Replacing residues in a minibinder against a Thiothrix response regulator

A methionine lies at the heart of the site considered here, on a helix that also presents a tyrosine and a phenylalanine. The target is a response regulator from Thiothrix, possibly just one domain of it, and the binder is a helical protein of 69 residues. All structures and outcomes below are computed, so read every effect on binding as a prediction.

Target sequence: MAKILVVDDDKLTRMMLNDALSEAGHQVIEADDGKKVATLLKQHFPHILITDIIMPDQEGIETILQMKREHPALPIIAISGHYNYLKMAETFGASAIMLKPIDEAQLLKNIDELLASL

Starting binder: SKEEELEKIEKDYNKPVDELIAKFKKLVDEAEEEGDDKEVSELIAEMFEKMPKLEEEYERKVKKVLGLN

That methionine is the target's Met88. From the binder's first helix, Ile21 rests on it and on Lys87 and Thr91, while Lys25 and Val28 reach the target's Phe92. From the second helix, Met47, Phe48 and Met51 gather around Met88, and Ile44 lies against the target's Ile61 and Glu62. Polar links surround this patch: binder Tyr13, Asp18, Glu32 and Ser41 pair with target Asn84, Lys87, Arg69 and Glu62, respectively.

Each candidate is built on the incumbent, the best design so far, and compared with it. Replacements always refer to binder residues.

The first candidate, Asp18Met, is expected to leave binding about the same. On the first helix, Asp18 forms a salt bridge with the target's Lys87, and methionine lies against that lysine instead. Lysine has a hydrocarbon stem as well as a charged tip, so one kind of contact may substitute for the other. The starting design remains the incumbent.

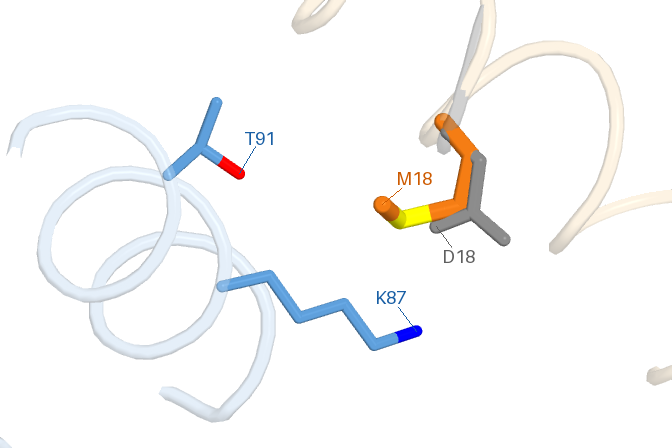
Asp18Met beside target Lys87 and Thr91, with the old side chain in gray, the new one in orange and target residues in blue. In every panel, a dashed line is a polar contact in that particular model; the description keeps to bonds found in a majority of the models.

With Phe24Tyr, no appreciable change is expected. Either ring only grazes the target's Phe92, and the added hydroxyl finds no partner across the interface. Phenylalanine stays.

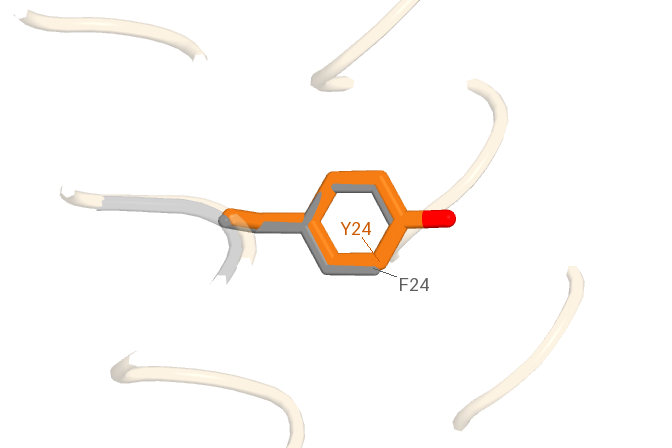
Phe24Tyr, with no target residue near enough to draw.

Pro52Glu is expected to help, and it enters the incumbent. Old and new residues alike only brush the target's Tyr85, but a turn further along the second helix, binder Glu55 now hydrogen bonds to the target's His82 and rests against it. Proline lacks the backbone hydrogen that a regular helix needs, so removing it may let this stretch settle closer to the target.

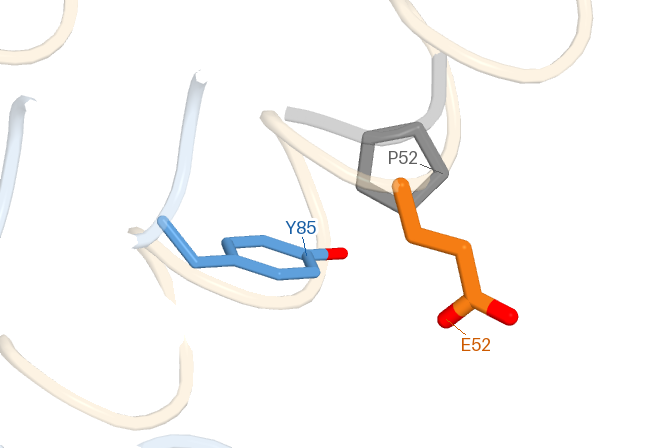
Pro52Glu near target Tyr85.

Phe48Met is expected to make little difference. In the incumbent, this second-helix ring touches the target's Ile53, Ile54, Glu59, Ile61, Tyr85 and Met88. Methionine keeps Glu59, Tyr85 and Met88 but loses the isoleucines, while binder Ile44 picks up the target's Leu65. A long, flexible, nonpolar chain seems an adequate stand-in, though it offers no reason to displace Phe48.

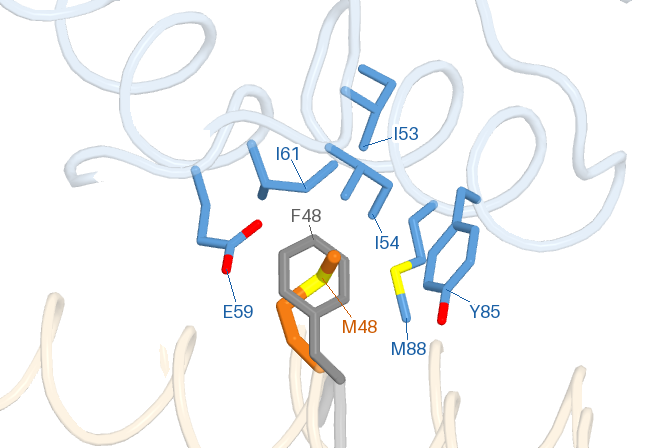
Phe48Met among target Ile53, Ile54, Glu59, Ile61, Tyr85 and Met88.

For Glu32Leu, the expectation is essentially unchanged binding. The salt bridge from the first helix to the target's Arg69 disappears, leaving leucine in glancing contact with Leu65 and Arg69, and binder Glu55 no longer rests on His82. A salt bridge at the rim competes with water, which may be why losing it costs so little. Glu32 is retained.

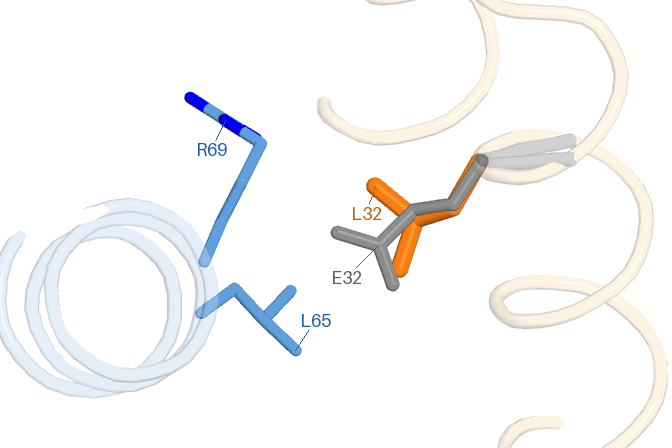
Glu32Leu beside target Leu65 and Arg69.

Glu33Asp is expected to be neutral and is not adopted. Neither acid has a lasting contact with the target. Binder Glu55 loses both its hydrogen bond and its packing with the target's His82, which cautions against crediting that pairing alone for the gain from Pro52Glu.

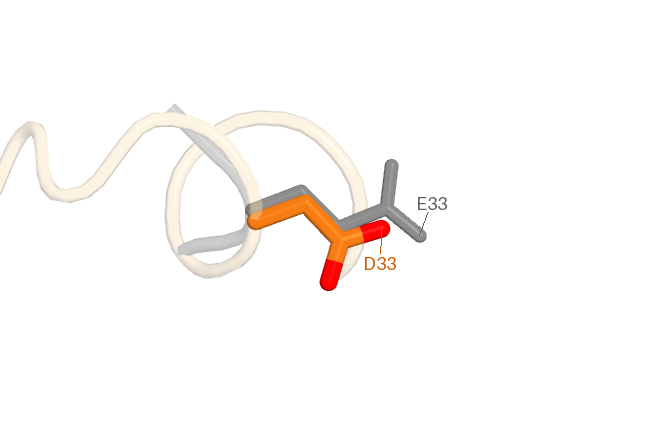
Glu33Asp, with no target residue within drawing range.

The next candidate, Val28Tyr, is expected to hurt badly. Tyrosine touches the target's Leu65 and Phe92 just as valine does, and the losses appear on the binder's other helix: Ser41 gives up its hydrogen bond to Glu62, Ile44 leaves Ile61, and Phe48 leaves Ile53. The large ring probably does not fit the space and shifts the binder on the target. Val28 stays.

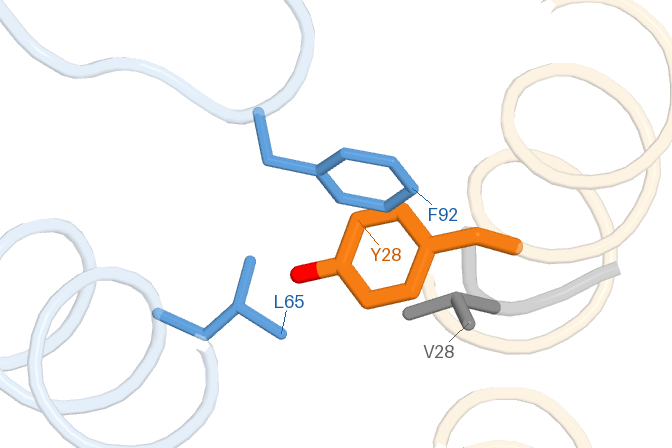
Val28Tyr against target Leu65 and Phe92.

Glu32Arg reverses a charge, yet binding is expected to hold roughly steady. The salt bridge gives way to a positive charge close to the target's Arg69, while the new side chain lies on Leu65. That packing may offset the repulsion. As with leucine, the position appears tolerant, and the incumbent is unchanged.

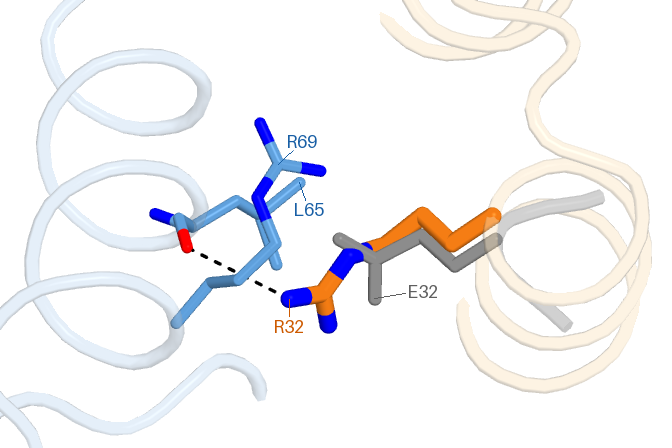
Glu32Arg beside target Leu65 and Arg69.

Pro16Leu is expected to help, and it joins Pro52Glu in the incumbent. Neither residue holds a contact with the target, so the interface does not explain the gain. Leucine favors a helix far more than proline does, and it plausibly steadies the stretch that presents binder Val17, Asp18 and Ile21.

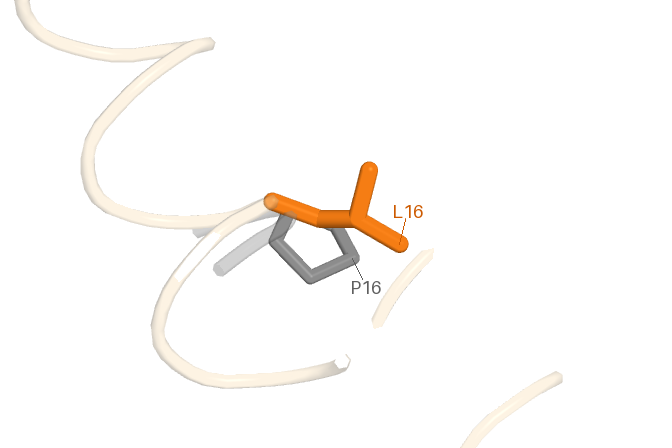
Pro16Leu, with no target residue close enough to appear.

Lys25Pro is expected to hurt severely and is discarded. Proline still touches the target's Thr91 and Phe92, as the lysine does. The likelier trouble is in the backbone, since a proline in the middle of the first helix breaks its hydrogen bonding and may bend it.

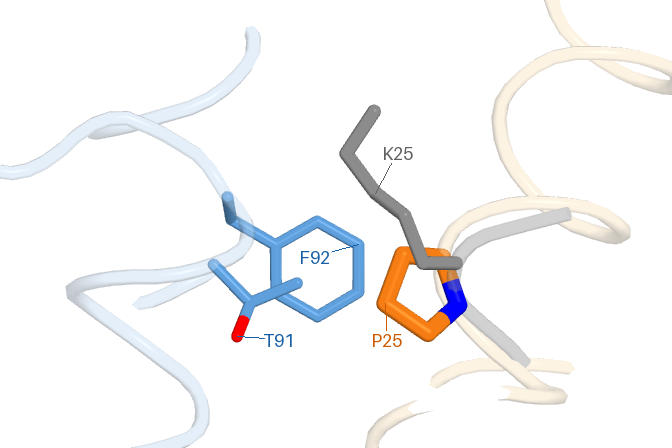
Lys25Pro against target Thr91 and Phe92.

No real shift is expected from Val17Ile. Both branched side chains sit against the target's Asn84, and the extra carbon brings no new partner. Binder Phe48 slips off the target's Ile53, apparently at little cost. Valine is kept.

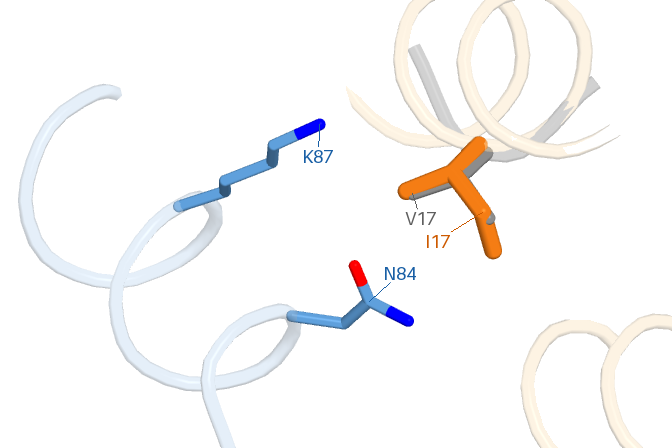
Val17Ile near target Asn84 and Lys87.

Glu7Arg and Ser41His, made together, are expected to leave matters much as they stand. Position 7, early in the first helix, has no stable target contact with either charge. On the second helix, histidine preserves the serine's hydrogen bond to the target's Glu62 and also leans against it. Both residues can donate a hydrogen bond to a carboxylate, which may make them interchangeable here. Neither replacement is carried forward.

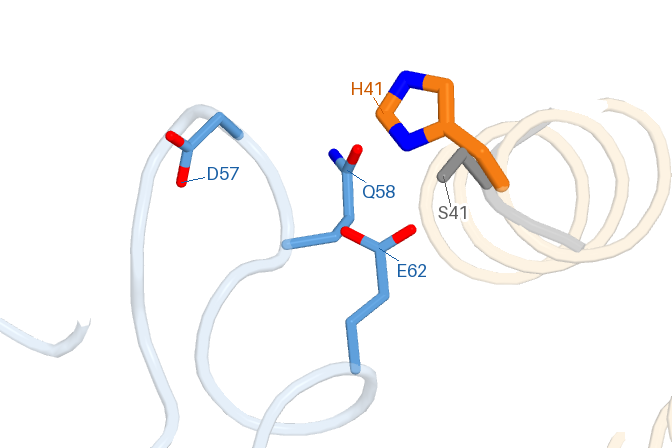
Ser41His near target Asp57, Gln58 and Glu62.

The pairing of Glu32Ala with Phe48Ser is expected to hurt greatly. Alanine loses the salt bridge to the target's Arg69. Serine touches only Met55, abandoning the ring's contacts with Ile53, Ile54, Ile61, Tyr85 and Met88. This candidate cannot separate the two effects, but position 32 has tolerated other residues, so a small polar group in the nonpolar pocket is the stronger suspect. Both are dropped.

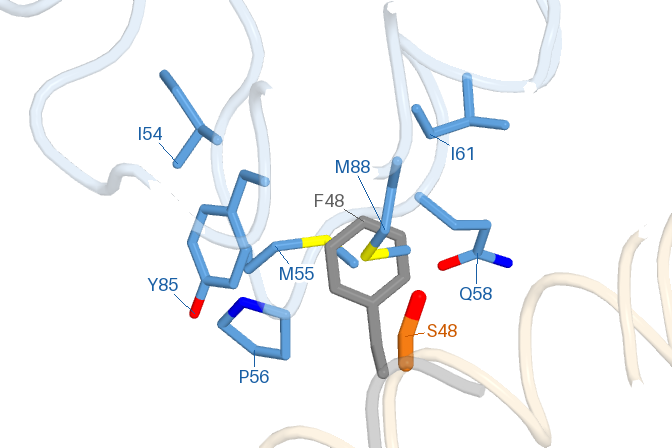
Phe48Ser with target residues including Ile54, Met55, Ile61, Tyr85 and Met88.

On its own, Phe48Arg is expected to hurt. Arginine forms a salt bridge with the target's Glu59, and binder Ile44 gains contact with the same residue, but the ring's nonpolar contacts are all gone. A charge pair at the edge of the pocket seems poor compensation for leaving it unfilled, and the incumbent stands.

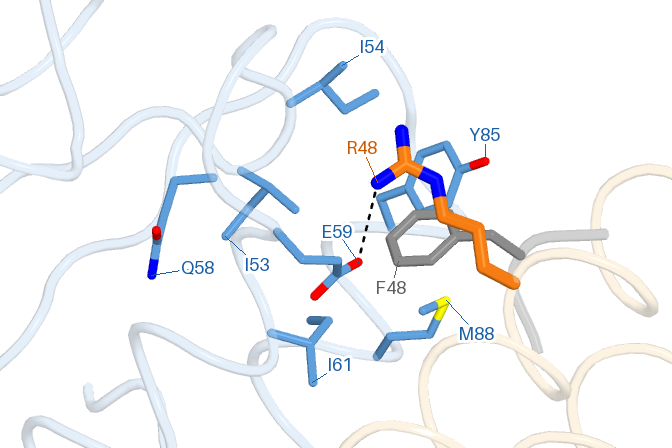
Phe48Arg among target residues including Ile53, Ile54, Glu59, Tyr85 and Met88.

Phe48Leu is expected to hurt as well, so phenylalanine remains. Leucine meets the target's Gln58, Tyr85 and Met88 but none of the isoleucines, and binder Ser41 gains a backbone hydrogen bond with Gln58. Methionine also lost the isoleucines without a penalty, so the contacts alone do not account for the difference. Perhaps the shorter, forked leucine adapts less well to the pocket.

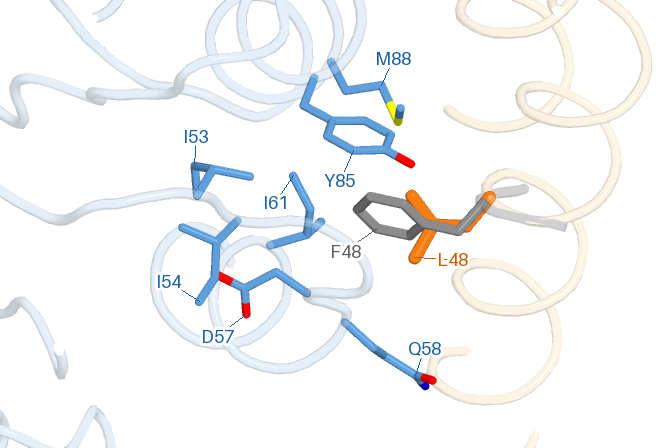
Phe48Leu among target residues including Gln58, Ile61, Tyr85 and Met88.

Together, Tyr13His and Glu55Ile are expected to help, and both enter the incumbent. On the first helix, histidine keeps the tyrosine's hydrogen bond to the target's Asn84. On the second, Glu55, which by now also hydrogen bonds to Asn84, gives way to an isoleucine lying against the target's His82 and Tyr85. Covering those rings with a nonpolar side chain is a plausible source of the gain, but neither replacement is tested alone.

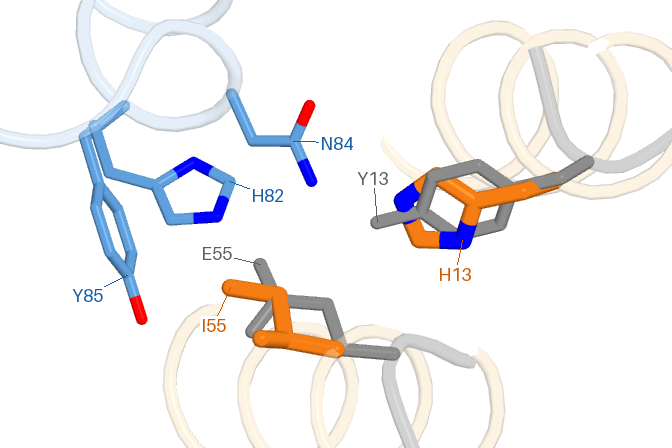
Glu55Ile and Tyr13His around target His82, Asn84 and Tyr85.

From Val28Pro, the expectation is that binding is hurt considerably. Valine touches the target's Phe92 in this incumbent, and proline touches both Phe92 and Leu65. However, the binder residues a turn to either side let go, Lys25 from Phe92 and Glu32 from Arg69. That pattern suggests a distorted first helix, and the replacement is rejected.

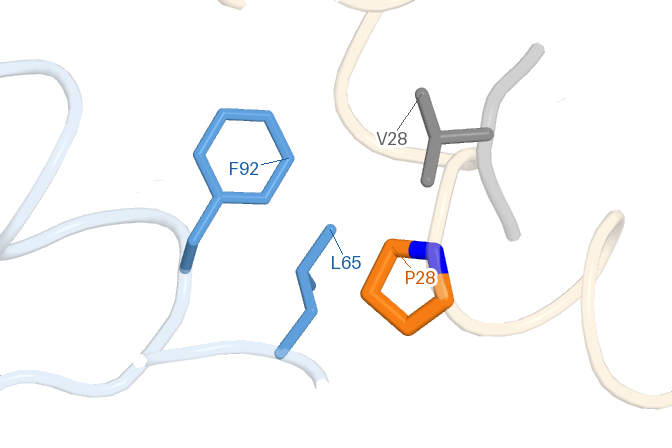
Val28Pro near target Leu65 and Phe92, with the old binder laid onto the new pose.

Combining Ile21Thr with Ile44Phe is expected to hurt a great deal. Threonine keeps the target's Met88 and Thr91 but loses Lys87. Phenylalanine adds Gln58, Leu65 and Phe92 to the isoleucine's Ile61 and Glu62. Elsewhere, binder Glu32 gains Leu65 and Ile55 gains Asn84, but Val17 leaves Asn84 and Phe48 leaves Ile53 and Ile54. A polar group beside Met88, a bulky ring wedging the surfaces apart, or both could be responsible. Neither replacement is kept.

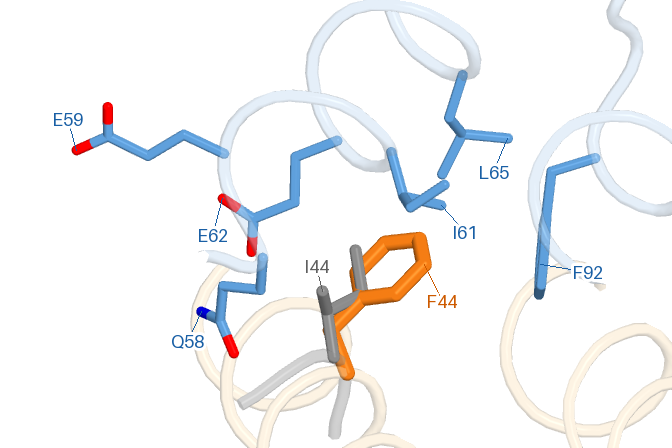
Ile44Phe among target Gln58, Glu59, Ile61, Glu62, Leu65 and Phe92.

The best design overall therefore carries Tyr13His, Pro16Leu, Pro52Glu and Glu55Ile. It is predicted to bind far better than the starting design, and its interface is modeled with confidence.

Final binder: SKEEELEKIEKDHNKLVDELIAKFKKLVDEAEEEGDDKEVSELIAEMFEKMEKLIEEYERKVKKVLGLN

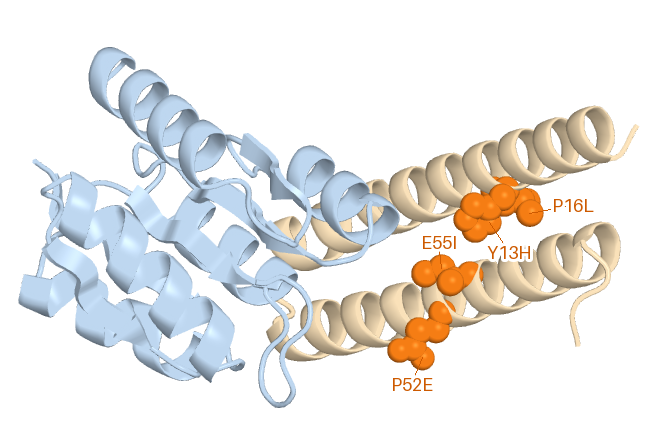
The whole final complex, with the target in pale blue, the binder in pale orange and side chains that differ from the start as orange spheres.

Against this target, the predictions favor well-fitted nonpolar side chains over Met88, Tyr85, Phe92 and the nearby isoleucines. Binder position 48 calls for a large hydrophobic residue: phenylalanine, or methionine about equally, in preference to leucine, arginine and probably serine. Position 28 suits a compact valine against Phe92. Ile21 and Ile44 are best left in place, though they were changed only together, and the untested Met47 and Met51 complete the cover over Met88.

At the rim, the predictions favor isoleucine at binder position 55, against the target's His82 and Tyr85, in company with histidine at 13 bonding to Asn84. Position 41 accepts serine or histidine as a donor to Glu62, and position 17 takes valine or isoleucine. The salt bridges from positions 18 and 32 to Lys87 and Arg69 each appear dispensable.

The predictions also favor regular helices, with the prolines at binder positions 16 and 52 replaced and none introduced at 25 or 28. Avoid a bulky ring at 28 or a charge in place of the ring at 48, and be wary of new contacts that come at the expense of the fit around the target's Met88 and its neighbors.